The target is the archaeal hydrogenase maturation factor HypA: MHEVSVMADLIEAIKKELERYDVVSVKEVYLIVGKLTNLGSEQLEFAFEIMSKDSILDGSKLTIKEEEIEVRCSQCGYEGPVNNMDIGEESHFSVPILSCPKCGSAVIITAGKSCRVSSIDIEEAD

The starting nanobody, numbered sequentially along its chain, is: QVQLVESGGGLVQAGGSLRLSCAASGSSLGIDLAGWYRQAPGKQRELVAAIDIDGITTYADSVKGRFTISRGNAKNTVYLQMNSLSVEDTAVYYCAAMILQPTPGGTGYINILYWGQGTQVTVSS

Backbone model:
Amino acid sequence: MHEVSVMADLIEAIKKELERYDVVSVKEVYLIVGKLTNLGSEQLEFAFEIMSKDSILDGSKLTIKEEEIEVRCSQCGYEGPVNNMDIGEESHFSVPILSCPKCGSAVIITAGKSCRVSSIDIEEAD
Amino acid sequence: QVQLVESGGGLVQAGGSLRLSCAASGSSLGIDLAGWYRQAPGKQRELVAAIDIDGITTYADSVKGRFTISRGNAKNTVYLQMNSLSVEDTAVYYCAAMILQPTPGGTGYINILYWGQGTQVTVSS
């Protein structure tokens, strides 16, 4: 899944939702992006600016919040974040370890997979 | 190593034309989504024109009808034809593009965003 096609789907959904309101302008779009999606925030912002042109979203700000990975372990009852494995010295590379940080058992992922619009800040006509 | 290289800027009289080029050196996979931006002194950088891999274009209102973005025959080049230039078009023009790259593990592709160093366009009255 790449940022261009993901952004196209998000923009279409936003435009459809906005049909329910008498929108004068869109000020800001808030997006939640989970770390497990491997979507780049800079790439999503670049795509948003371009693909929002000539629409009600033109000129609006995109704000992205990164969703951390969270897990639940049925073996020991752990709930919380995962550990990471760094690759190389001074690495820009950090890989999540998708097992229980307490006991090493398999886990259920409870957060970190989302890519969704969390809110839209609009100016509505009255 | 992949780089975006702009060319074609310069000094031109009002009413004149320039053609900017943006080439992705070191890439054989081509440019996915590309845009031309400009920044005048004391102003924020603004999107001027963009083109996607399918050739769909968009333009800032201030340049519609005067500027045309296009792709070259090779997938690694994008052009901006600028006609009917005015003093208000004076700026540094930047090419920005997402370029599709193979992953280090060879299991797929990722988009990497690159920015060029910019090319000066100066329109004299």

All structures and binding outcomes described here are computed predictions, not measurements.

The first mutant carries M98L in CDR3, where the methionine rests against target Q43 and F46. The mutation is computed to be favorable, and this mutant becomes the parent, the design on which further changes are made. Leucine keeps both contacts, and binder N111 gains a hydrogen bond to target E3. A less flexible hydrophobic side chain may fill the same space at a smaller cost in lost motion.

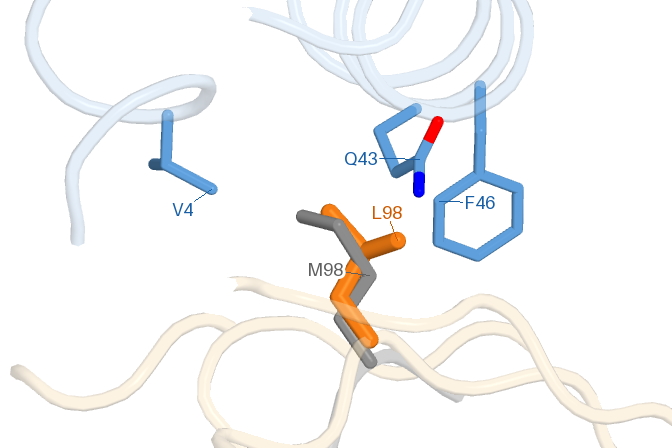
M98L beside target V4, Q43 and F46, with the old side chain in gray, the new one in orange and target residues in blue. Only one of the repeated predictions is pictured each time, with dashes for its possible hydrogen bonds; the description keeps to bonds found in a majority of the models.

A96L, A97I and N111H change CDR3 together. In the parent, A96 lies against target F46 and A97 grazes it, while N111 hydrogen-bonds to target E3 and has a backbone hydrogen bond with Q43. The combination is computed to be strongly unfavorable and is dropped. No reliable binding pose emerges. Crowding around F46 is a plausible cause, although the three effects cannot be separated.

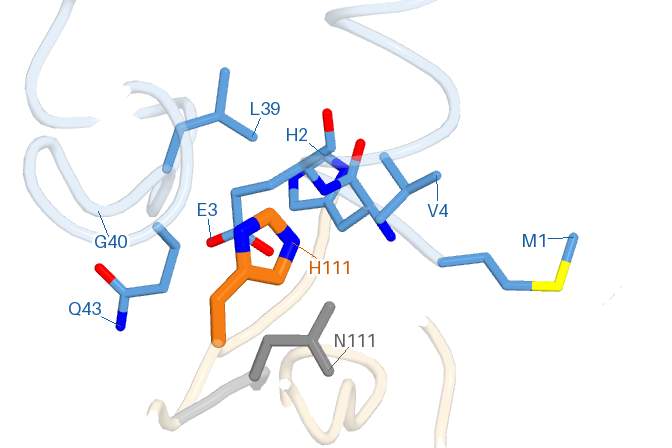
N111H overlaid on the parent's pose, near target H2, E3, V4 and Q43.

L98I substitutes an isomer for the leucine that touches target Q43 and F46. It is computed to be strongly unfavorable, so leucine stays. Isoleucine reaches the same two residues, while binder L113 gains contact with Q43 and binder I53 loses contact with target M1. These shifts hardly explain so large an effect, but branching next to the backbone may fit this site poorly.

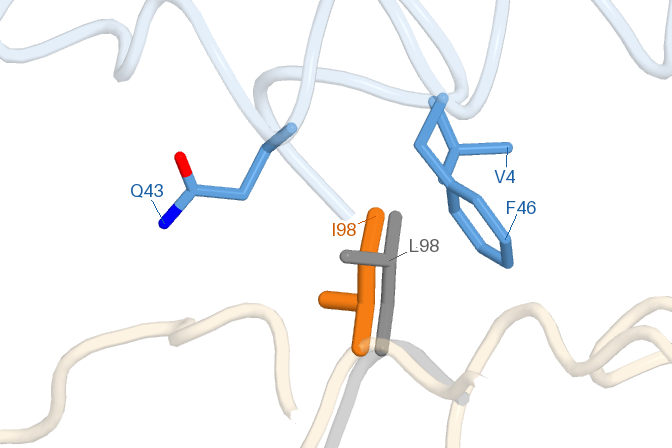
L98I with target V4, Q43 and F46.

The next mutant combines A97L, L98I and L100A. Beside the contacts of L98 with target Q43 and F46, A97 brushes F46 and L100 brushes target M1. This set is computed to be strongly unfavorable and is not kept. The binder cannot be placed with confidence. L98I, already damaging alone, could account for much of the loss.

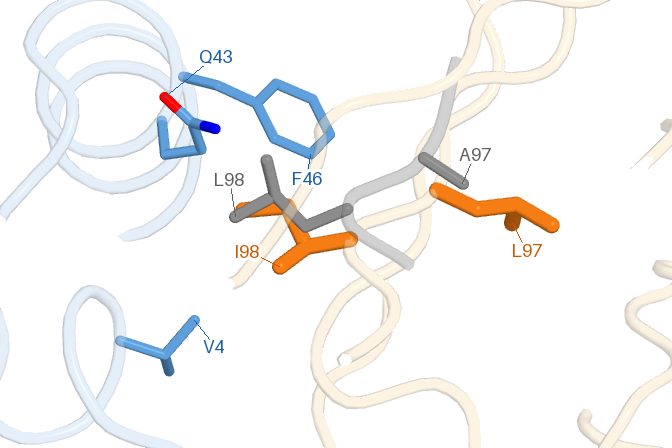
L98I and A97L with target V4, Q43 and F46.

D32Y in CDR1 accompanies L98Y and P104V in CDR3. In the parent, D32 contacts target M1, L98 contacts target Q43 and F46, and P104 contacts target F93. The mutant is computed to be unfavorable, and the parent stands. The nanobody adopts a different pose: Y98 lies against target D121, Y32 grazes target Y30 and D121, and V104 meets target R20 and forms a backbone hydrogen bond with E17. The original arrangement may have no room for the added bulk.

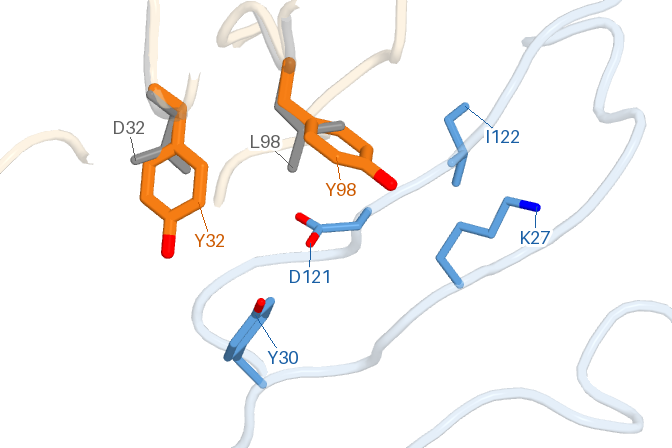
L98Y and D32Y near target K27, Y30, D121 and I122, with the parent overlaid on the mutant's pose.

D32F, A97V and L113N alter residues that respectively touch target M1, skim target F46, and lie against target E42 and F46. Together they are computed to be strongly unfavorable, and none is retained. No dependable pose is found. A polar amide at 113 would remove hydrophobic cover from the F46 ring, though the other mutations may contribute.

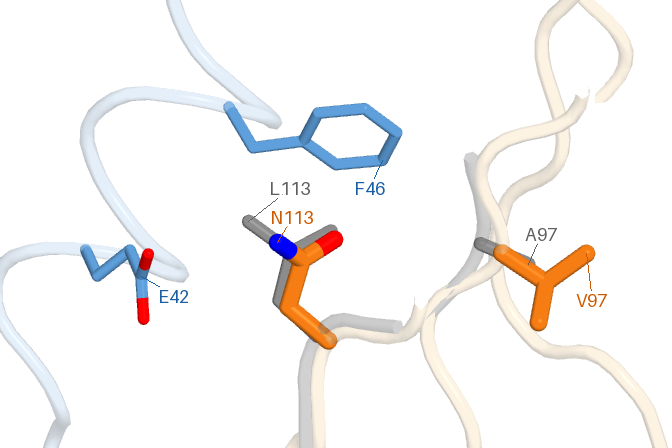
L113N and A97V overlaid on the parent's pose, beside target E42 and F46.

N111L replaces the CDR3 asparagine that hydrogen-bonds to target E3 and Q43. The change is computed to be neutral, and the parent keeps N111. Leucine gives up the bond to E3, preserves the backbone bond with Q43 and settles against target H2. The new packing may offset the lost polar contact.

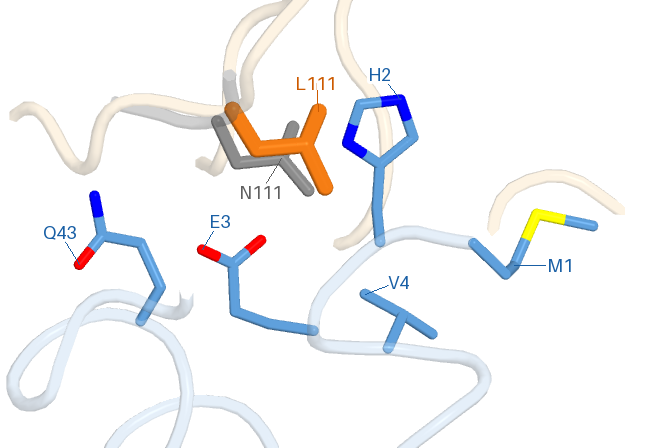
N111L among target M1, H2, E3, V4 and Q43.

Y109D changes a CDR3 tyrosine that has no persistent contact with the target. Computed to be favorable, this mutant becomes the parent. D109 makes a backbone hydrogen bond with target H2, and binder L100 now leans on that histidine, while binder I53 loses target M1. Because the new bond involves backbone, the benefit may come from how the loop sits more than from the added charge.

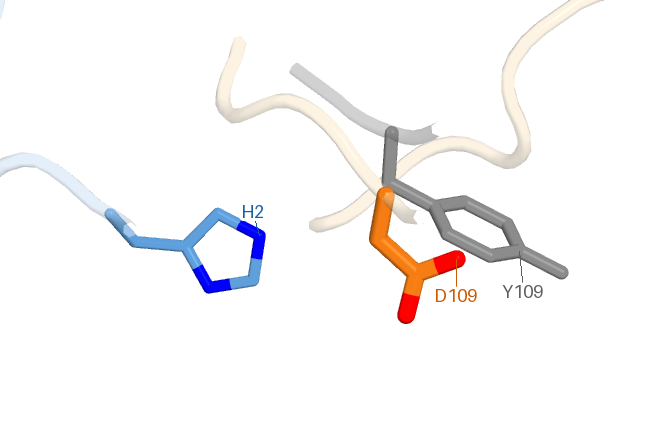
Y109D beside target H2.

D109T, I110Y and I112S fall in the same stretch of CDR3. D109 has the backbone bond with target H2, while I110 and I112 only graze target H2 and Q43, respectively. The trio is computed to be neutral and is not adopted. Threonine keeps the backbone bond and adds another hydrogen bond to H2, and Y110 and S112 remain peripheral. Position 109 appears to accept more than one small polar residue.

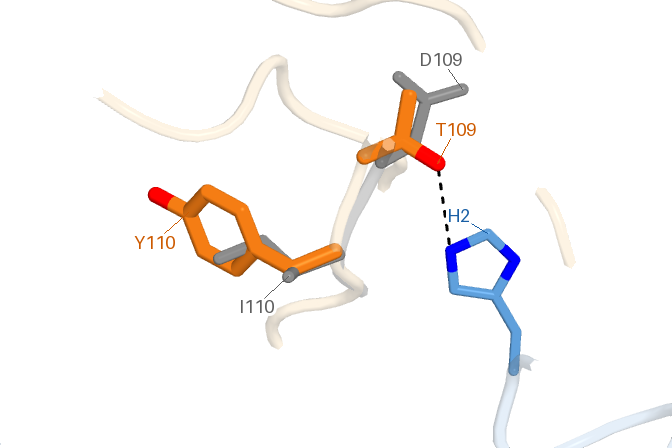
D109T and I110Y beside target H2.

I110Y is then made alone, replacing an isoleucine at the fringe of target H2. It is computed to make little difference, leaving the parent unchanged. The tyrosine finds no lasting partner on the target, which probably explains the indifference.

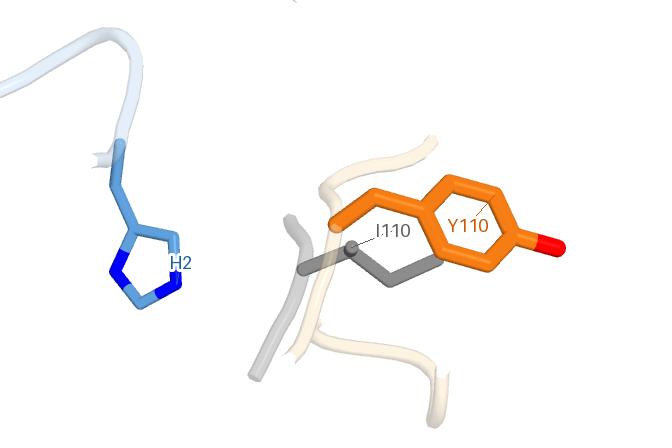
I110Y with target H2.

In CDR2, Y59H replaces a tyrosine in glancing contact with target D54. The result is computed to be neutral, and Y59 stays. Histidine touches D54 just as lightly, suggesting that little depends on this contact.

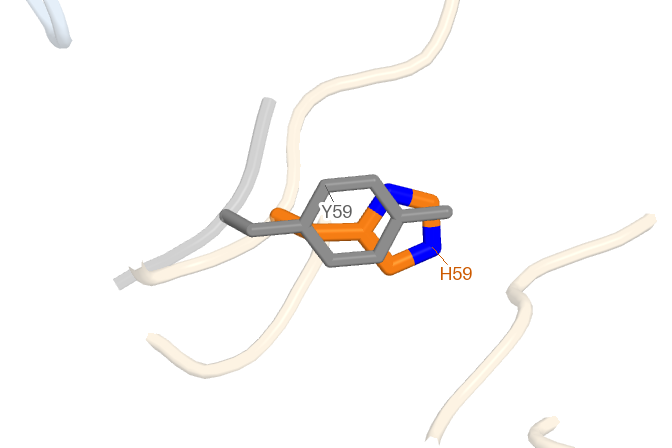
Y59H, with no target residue near enough to be drawn.

L33G, A50F and L113F span all three CDRs. L33 lies against target V4, F46, A47 and I50, binder A50 against target I50, and L113 against target E42 and F46. The mutant is computed to be strongly unfavorable and is discarded. It has no trustworthy pose. Glycine removes a central hydrophobic side chain while two rings enter places already in contact, and either kind of change could spoil the fit.

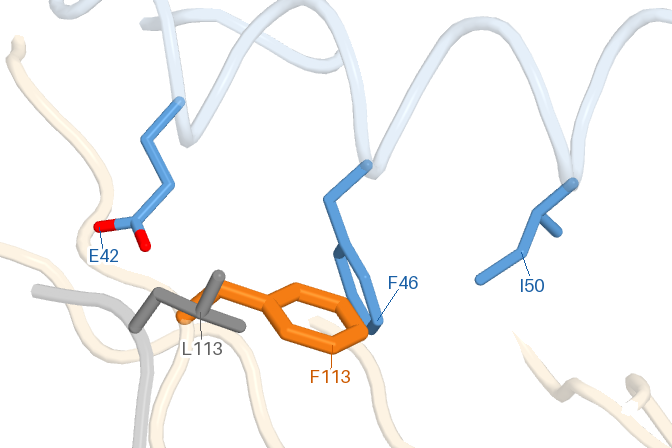
L113F overlaid on the parent's pose, near target E42, F46 and I50.

T58S removes a methyl group from a CDR2 residue that lightly touches target I50, K53 and D54. The mutation is computed to be unfavorable, so threonine remains. Serine still brushes I50 and K53 but no longer reaches D54. Such faint contacts explain little, and threonine may also help by steadying the local backbone.

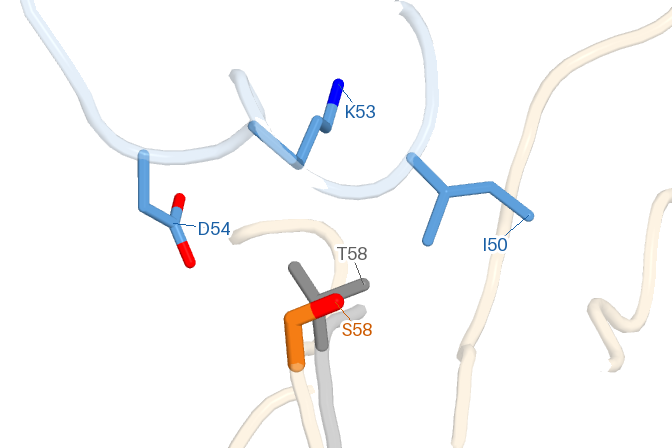
T58S with target I50, K53 and D54.

Another mutant joins T58K and I110Y with the reversion D109Y. In the parent, T58 skims target I50, K53 and D54, D109 has its backbone bond with target H2, and I110 grazes H2. This combination is computed to be unfavorable and is set aside. K58 lies against target K53 and hydrogen-bonds to its backbone, but Y109 loses the bond with H2 and Y110 has no stable contact. Undoing Y109D may explain the decline, leaving the lysine's own effect unknown.

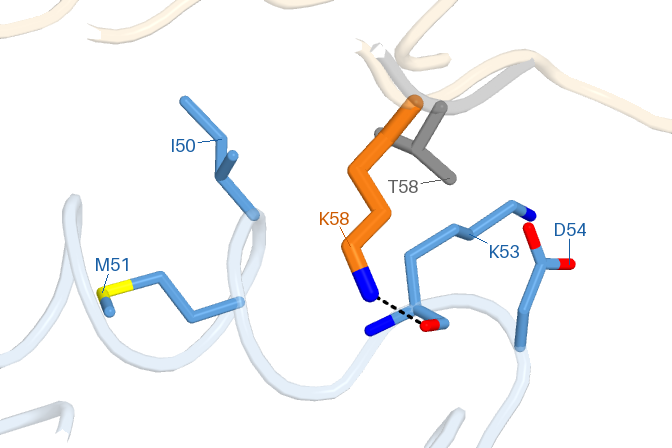
T58K with target I50, M51, K53 and D54.

S28V in CDR1 is combined with I110Y and I112S. S28 has no regular target contact, and the two isoleucines only brush target H2 and Q43. The mutant is computed to be favorable, and all three mutations pass into the parent. The new residues engage the target no more than the old ones, but binder D109 gains a hydrogen bond to H2. An indirect effect on loop shape is possible. No single mutation can be credited, since I110Y is neutral alone and the other two are never isolated.

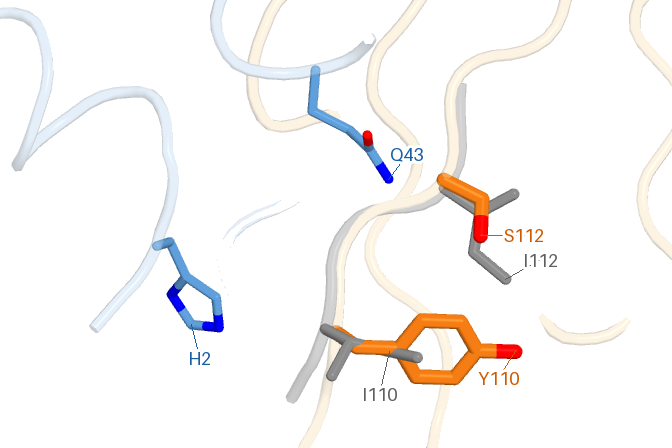
I110Y and I112S with target H2 and Q43.

Y59F removes the hydroxyl from the CDR2 tyrosine, which in this parent lightly touches target K53 and D54. It is computed to be neutral and is not carried forward. Phenylalanine makes the same marginal contacts, so the hydroxyl seems dispensable.

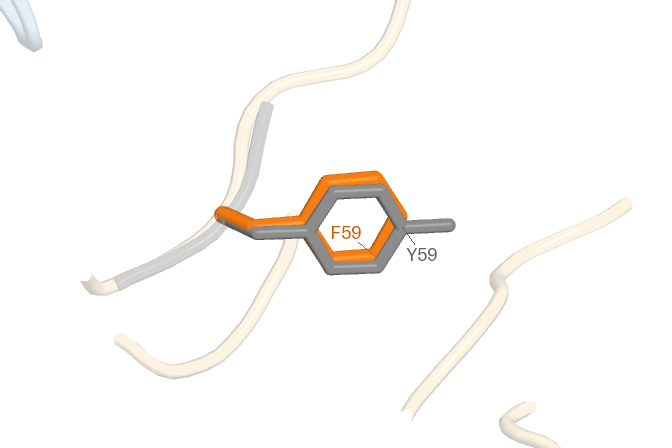
Y59F, with no target residue close enough to appear.

The best design carries S28V, M98L, Y109D, I110Y and I112S, and is computed to be far more favorable than the start, with a confidently predicted interface: QVQLVESGGGLVQAGGSLRLSCAASGSVLGIDLAGWYRQAPGKQRELVAAIDIDGITTYADSVKGRFTISRGNAKNTVYLQMNSLSVEDTAVYYCAALILQPTPGGTGDYNSLYWGQGTQVTVSS

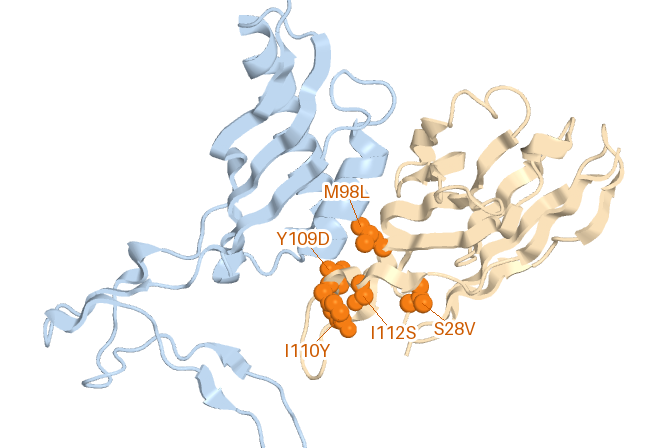
The final complex, with the target in pale blue, the binder in pale orange and side chains that differ from the start as orange spheres.

The predictions favor a binder that fits hydrophobic side chains closely around the target's helical F46 and I50. Binder L33 reaches both, along with target V4 and A47. Binder Y37, A96, L98 and L113 surround F46, with Y37 also hydrogen-bonding to target E49, while binder L47 and A50 cover I50. Shape matters at position 98, where leucine is preferred to methionine and strongly preferred to isoleucine.

At the target's N-terminus, the predictions favor a small polar residue at binder 109 that hydrogen-bonds to H2, with binder L100 packed against the same histidine. Binder 111 keeps its backbone bond with target Q43 as either asparagine or leucine. At the binder's edge, threonine is preferred to serine at 58, while 59 and 110 tolerate the replacements tried. The changes to avoid are those that enlarge the binder's alanines at 50, 96 and 97 or replace its leucines at 33 and 113, although that evidence comes only from mutants with several changes.